Substitutions in a minibinder against bacterial dihydrofolate reductase

Target, bacterial dihydrofolate reductase: MKKITLVVAMSDNGMIGQDNRLLWHLPNDLKHFKALTINKPVIMGRKTYESIGKPLPNRQNIILTKARYLQVPGCEVVHSVNEALDVSQEAPEVMVIGGGEIYRLFMPLITTMHITYVHTQISGDVSFPEFDKSKWQEVVRENYQKDEKHLYNYSFVTYTRR

Starting binder: MKRFKFKELKTKEEALAEYREFMKYLEKRYDASEKKAEELRKAGKLEEYKALANKEEGELEEDRQKFVSVMIPFFFEFFIFL

Here is the predicted structure of the unmutated complex.
Amino acid sequence: MKKITLVVAMSDNGMIGQDNRLLWHLPNDLKHFKALTINKPVIMGRKTYESIGKPLPNRQNIILTKARYLQVPGCEVVHSVNEALDVSQEAPEVMVIGGGEIYRLFMPLITTMHITYVHTQISGDVSFPEFDKSKWQEVVRENYQKDEKHLYNYSFVTYTRR
Amino acid sequence: MKRFKFKELKTKEEALAEYREFMKYLEKRYDASEKKAEELRKAGKLEEYKALANKEEGELEEDRQKFVSVMIPFFFEFFIFL
């Protein structure tokens, strides 16, 4: 069976806004994201692709959108969850990387979540969907202190569905 | 719709503001293109629909490539390393 894994970075108050990664600038989170996703299919929405600006190297880039006219060089554009899974059917694991609507669409199928908590409060942006933590087991937690290259404390946390 | 005009940027603050303006431009552009594409599809104008799709693919790719190129000096790890 195909494993469907979610990857997200959020503030302590659950904010996942597009420009947050530029504002908090966490080089180790970028390394962590790359290590989790490299050589695997990545599934994202149109707005998430826009925020990245180009295809992620060495990964099958899949954009899930309602826009049927849309063509994006270097990416596979699909229009449903099933189509996204069909075009990535050769991979034993696929990575769901956002945004909020895409997280909601795939949540019933997700069995692993890799969450980076950036320990700060951010107002006013798109929120990560609420999830019932009693149905998820925390299996990894790595806490890091801010330093000369990292302006915030942050944690890499992995949940698996019970 | 007018193509995005990129400014000369000198600071991270200016680059972040430009990033946000480019995201707004893209959202408006997609909305306009989706409306026009739906009009052409409903009217059965298949060649015009295809021409729109090809034009948008080319122009959006050019805009995104320029966007990334102007952002790299300010947000190198995000745009290159990721």

All structures and binding outcomes here were computed, and none was tested by experiment.

Variant 1. V68I added a methylene to the binder's Val68, which lay in helix 2 against the target's Gly53. The variant was predicted to bind much more weakly than the starting design and was dropped. Ile68 also reached target Lys54, but binder Glu61 left target Pro73 and binder Phe78 left target Ser51. The extra bulk may have shifted the fit.

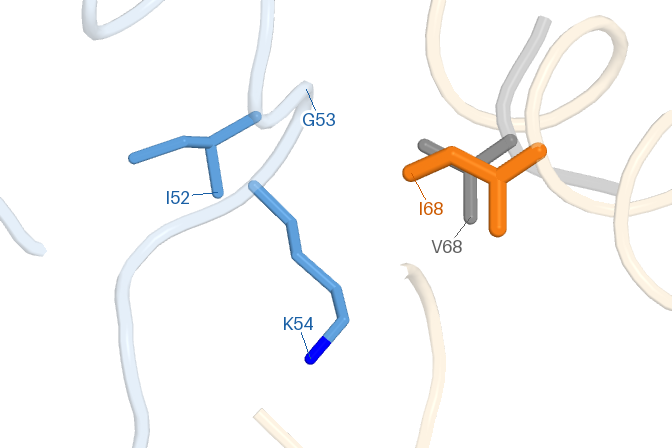
V68I near target Ile52, Gly53 and Lys54, with the old side chain gray, the new one orange and target residues blue. Throughout, dashed lines are the polar contacts of just the one model drawn; the text goes by what most predictions agree on, which may be fewer bonds.

Variant 2. E34G removed a helix 1 side chain that only grazed the target's Tyr69. Predicted binding was far weaker, and no reliable pose emerged. So marginal a contact hardly explains this; more likely, flexible glycine destabilized the helix. The starting design was kept.

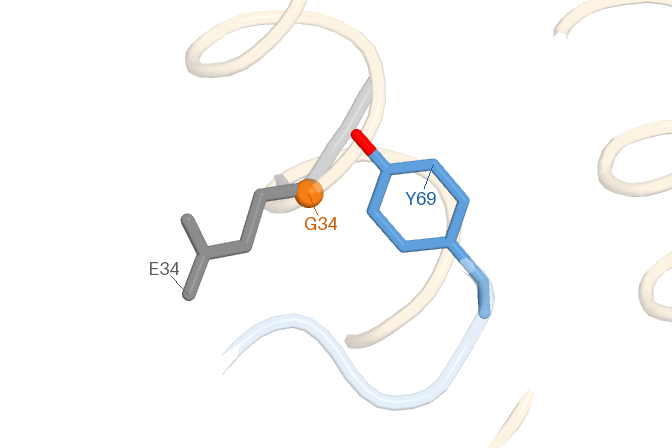
E34G laid onto the earlier pose, near target Tyr69.

Variant 3. F75N put a small polar residue in place of the binder's loop residue Phe75, which rested on target Leu22. This variant was also predicted to bind much more weakly, could not be placed with confidence, and was discarded. Asparagine was probably a poor substitute for a ring covering a hydrophobic leucine.

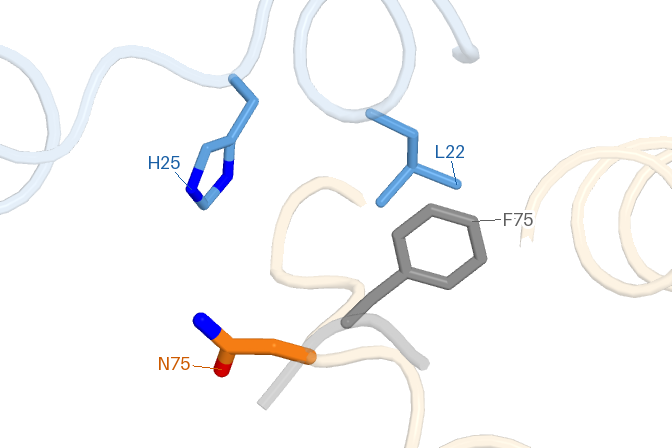
F75N laid onto the earlier pose, near target Leu22 and His25.

Variant 4. E57A shortened the binder's Glu57, in helix 2 against target Gln71 and Pro73. The variant was predicted to bind more tightly and became the working design. Ala57 retained only Gln71, and some contacts loosened elsewhere, so added contact was not the explanation. Alanine may have steadied the helix or avoided the cost of partly burying a charge.

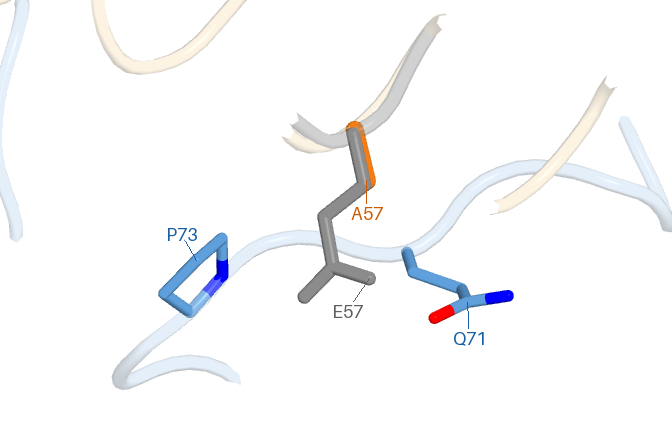
E57A near target Gln71 and Pro73.

Variant 5. L16N+A53H changed the binder's Leu16, which touched target Leu23 from helix 1, and Ala53, which touched target Tyr69 from helix 2. Binding was predicted to be much weaker, and the pair was rejected. Asn16 made no lasting contact. His53 still met Tyr69, but binder Ser33, Tyr49 and Glu56 lost interactions with it. Either lost hydrophobic contact or crowding around the tyrosine could have been responsible.

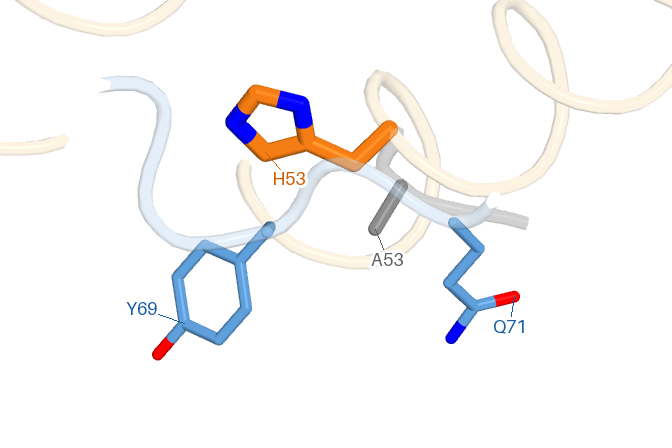
A53H near target Tyr69 and Gln71.

Variant 6. F67H replaced a helix 2 phenylalanine that just brushed target Glu50. Tighter binding was predicted, making this the new working design. His67 had no persistent target contact. Elsewhere, binder Tyr19 regained a hydrogen bond to the backbone of target Ser51 and binder Ser33 formed one to target Tyr69, while binder Glu56 and Phe81 lost contacts. The benefit was probably indirect.

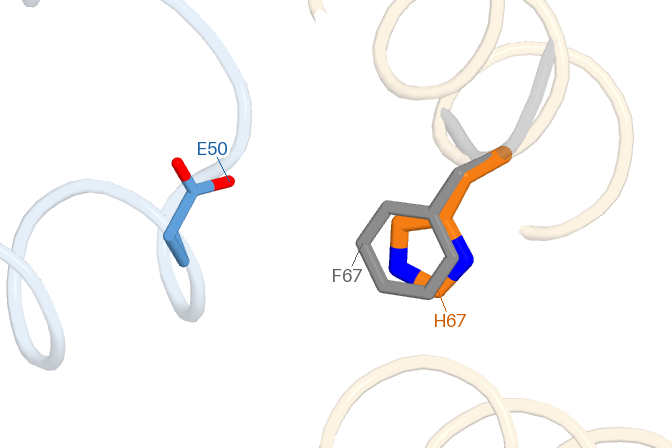
F67H near target Glu50.

Variant 7. Y30L+V68N altered the binder's Tyr30, which lay in helix 1 against target Arg46, Glu50 and Leu70 and hydrogen-bonded to Glu50, along with Val68 beside target Gly53. The pair was predicted to bind far more weakly and was set aside. Leu30 lost Leu70 and the hydrogen bond, while Asn68 traded nonpolar packing for a hydrogen bond to the Gly53 backbone. Losing the broad ring or the nonpolar contact could each have hurt.

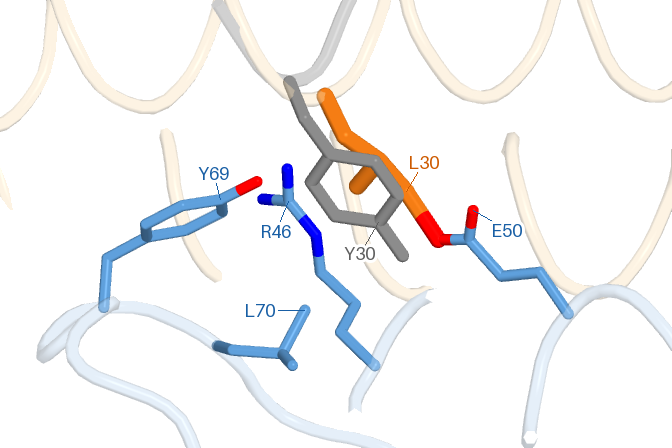
Y30L near target Arg46, Glu50, Tyr69 and Leu70.

Variant 8. E34Q neutralized the binder's Glu34, which by then sat against target Tyr69. The variant was predicted to bind about as tightly, so the working design stood. Gln34 kept Tyr69 and added target Ala67. The charge seemed dispensable, consistent with glycine having failed here by weakening the helix.

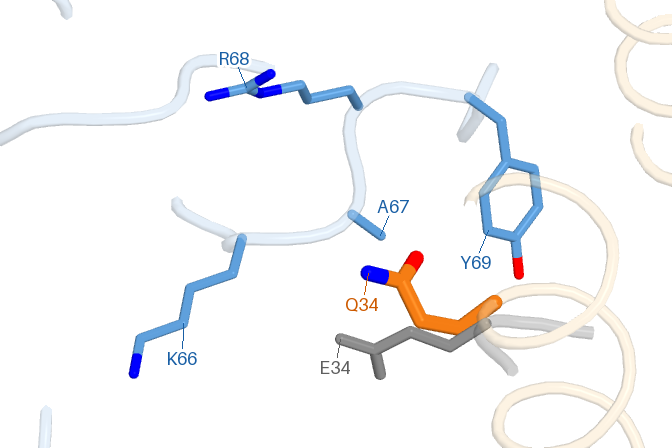
E34Q near target Lys66, Ala67, Arg68 and Tyr69.

Variant 9. S33T+V68I enlarged the binder's Ser33, which touched and hydrogen-bonded to target Tyr69 from helix 1, and Val68, still against target Gly53. Together they were predicted to bind more tightly, and both entered the working design. Thr33 kept the packing without the hydrogen bond, Ile68 added target Lys54, and binder Phe81 recovered target Leu30 and a backbone hydrogen bond to target Lys34. V68I had fared badly alone, so its effect may have depended on Thr33 or the earlier substitutions, or Thr33 may have supplied the gain.

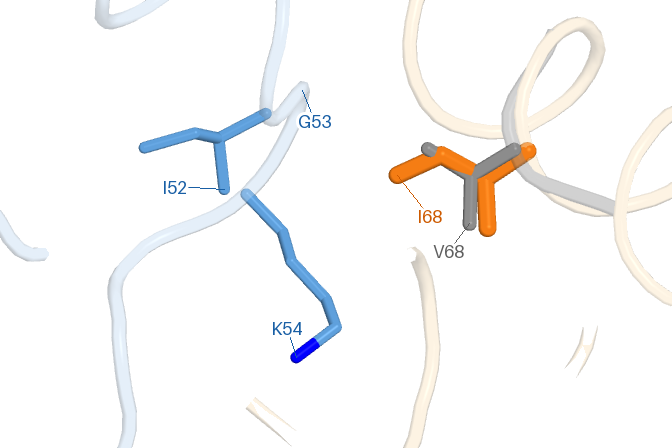
V68I near target Ile52, Gly53 and Lys54.

Variant 10. K12Q took the charge off the binder's Lys12, a helix 1 residue barely within reach of target His25. Predicted binding was essentially unchanged, and the substitution was not kept. Gln12 made no regular contact, suggesting a position outside the useful interface.

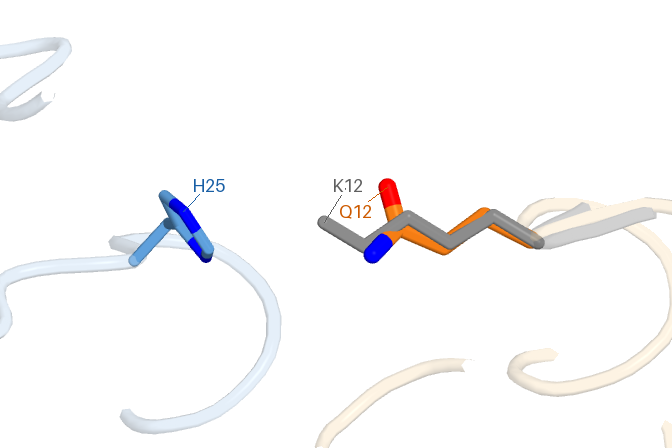
K12Q near target His25.

Variant 11. I72K placed a charge in helix 2 at the binder's Ile72, which had no stable target contact. The variant was predicted to bind about as well and was not adopted. Lys72 also stayed clear of the target, probably explaining the tolerance. Binder Leu82 gained target Ile52, while binder Phe81 lost its hydrogen bond to target Lys34.

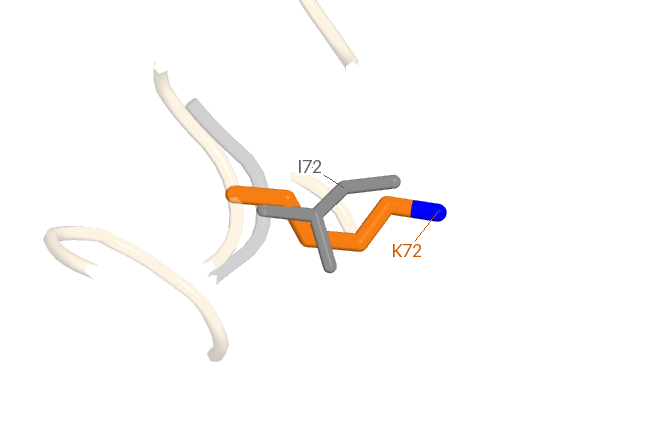
I72K, with no target residue close enough to be drawn.

Variant 12. F81L removed the ring of the binder's Phe81, which lay in helix 3 against target Leu30, Lys31 and Lys34 and made a backbone hydrogen bond to Lys34. Predicted binding hardly moved, and phenylalanine stayed. Leu81 held only the hydrogen bond, so the ring's packing apparently contributed less than its extent suggested.

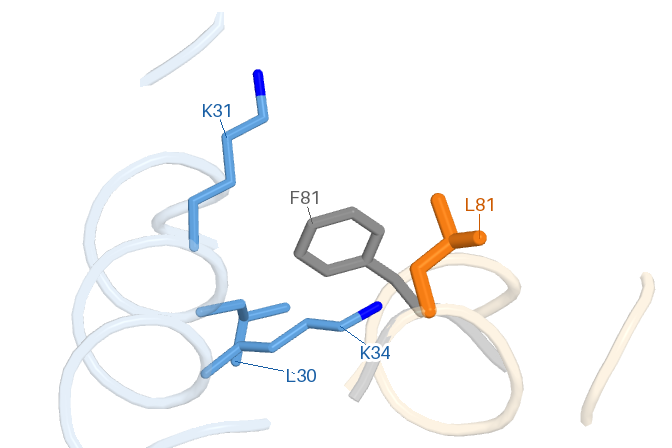
F81L near target Leu30, Lys31 and Lys34.

Variant 13. K12Q+V70T combined the change at binder Lys12, near target His25, with one at Val70, a helix 2 residue without steady target contact. The pair was predicted to bind with similar strength and was not retained. Neither new residue engaged the target, and binder Phe79 lost its backbone hydrogen bond to target Lys54 at no evident cost. Position 70 seemed to tolerate a polar group of similar shape.

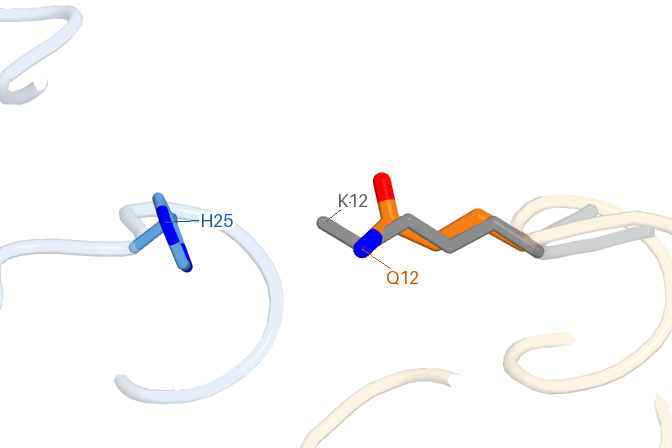
K12Q near target His25.

Variant 14. H67M put a flexible, nonpolar side chain at the binder's His67, which made no consistent target contact. No real change in binding was predicted, so histidine remained. Met67 only skimmed target Glu50 and Gly53. The earlier gain here may thus have come from removing phenylalanine more than from adding histidine.

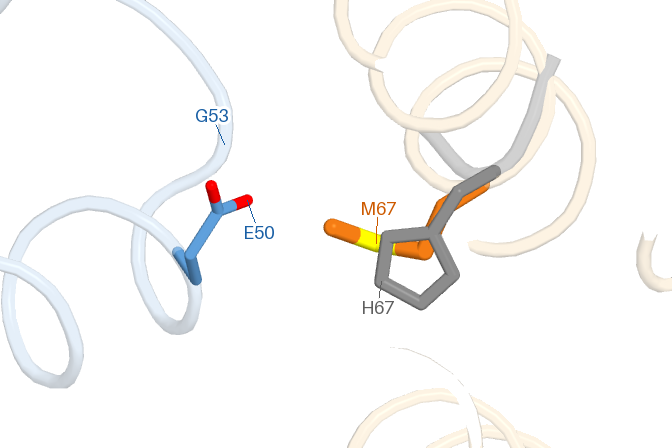
H67M near target Glu50 and Gly53.

Variant 15. Y30H put a smaller ring at the binder's Tyr30, still against target Arg46, Glu50 and Leu70 and hydrogen-bonded to Glu50. The variant was predicted to bind comparably and was not carried forward. His30 kept Arg46 and turned to target Tyr69 for packing and a hydrogen bond. These new contacts may have offset the lost ones.

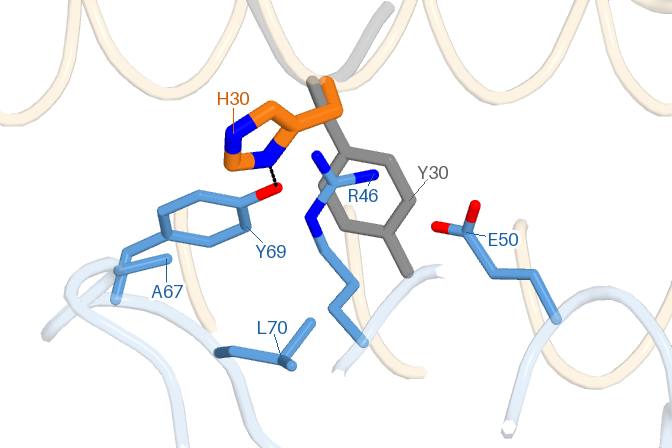
Y30H near target Arg46, Glu50, Ala67, Tyr69 and Leu70.

Variant 16. Y30F removed only the hydroxyl of binder Tyr30, its hydrogen-bonding link to target Glu50. Predicted binding again stayed level, and tyrosine was kept. Phe30 lay against target Arg46, Ala67 and Tyr69, and binder Arg64 lost its salt bridge to Glu50. With histidine also tolerated, a flat ring beside Arg46 seemed to matter more than the hydroxyl, although leucine was never tried alone.

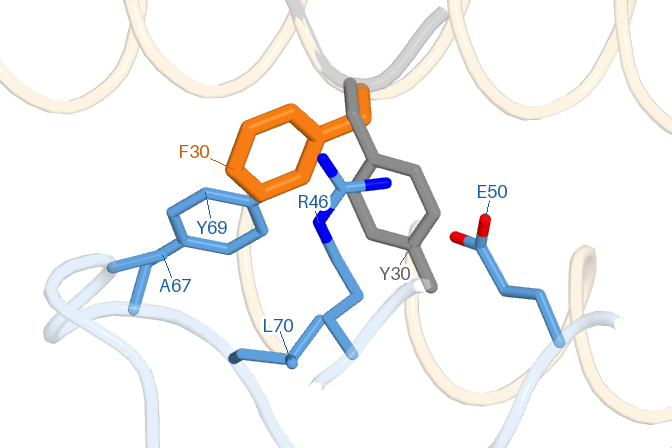
Y30F near target Arg46, Glu50, Ala67, Tyr69 and Leu70.

Variant 17. R64K kept the charge of the binder's Arg64, which lay in helix 2 against target Tyr49 and Glu50 and formed a salt bridge with Glu50. The variant was predicted to bind more weakly and was rejected. Lys64 preserved the salt bridge but lost Tyr49, and binder Ala57 left target Gln71. Arginine's broad guanidinium group probably offered packing that lysine could not.

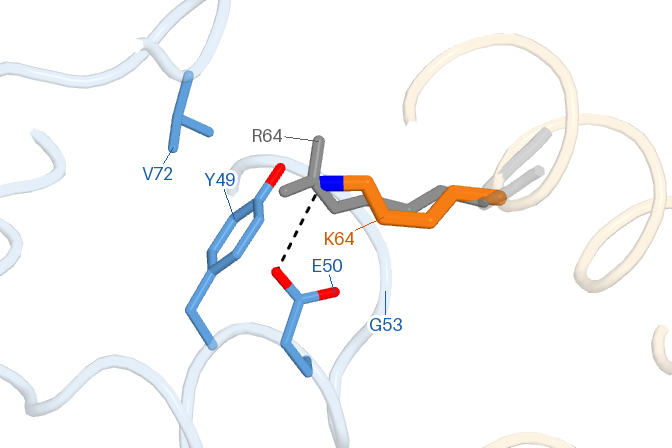
R64K near target Tyr49, Glu50, Gly53 and Val72.

The best design was variant 9, carrying S33T+E57A+F67H+V68I, and it was predicted to bind much more tightly than the starting design.

Final binder: MKRFKFKELKTKEEALAEYREFMKYLEKRYDATEKKAEELRKAGKLEEYKALANKEAGELEEDRQKHISVMIPFFFEFFIFL

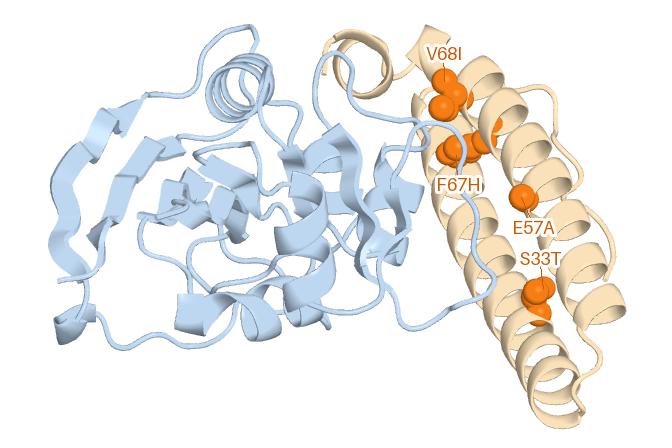
The final complex, with the target pale blue, the binder pale orange and side chains that differ from the start as orange spheres.

The predictions favored a binder that covered the target's Leu22 and Leu23 with hydrophobic side chains, notably Phe75 and, less certainly, Leu16. Along the target's Arg46, Tyr49 and Glu50, they favored arginine over lysine at binder position 64 and accepted each aromatic ring tried at 30. Target Tyr69 was cradled by binder Thr33, Glu34, Ala37, Tyr49 and Ala53, and alanine was preferred to glutamate at 57, beside target Gln71. Position 68 did best with a nonpolar residue against target Gly53, though isoleucine succeeded only alongside other substitutions. Position 67 did better with histidine or methionine than phenylalanine.

Binder Tyr19, Arg20, Met23, Phe78 and Leu82 also lined the modelled interface but were never varied, while positions 12, 70, 72 and 81 tolerated the changes tried. The predictions argued against glycine at 34 and asparagine at 75. On the weaker evidence of paired substitutions, they also discouraged asparagine at 16 or 68, leucine at 30 and a bulky residue at 53.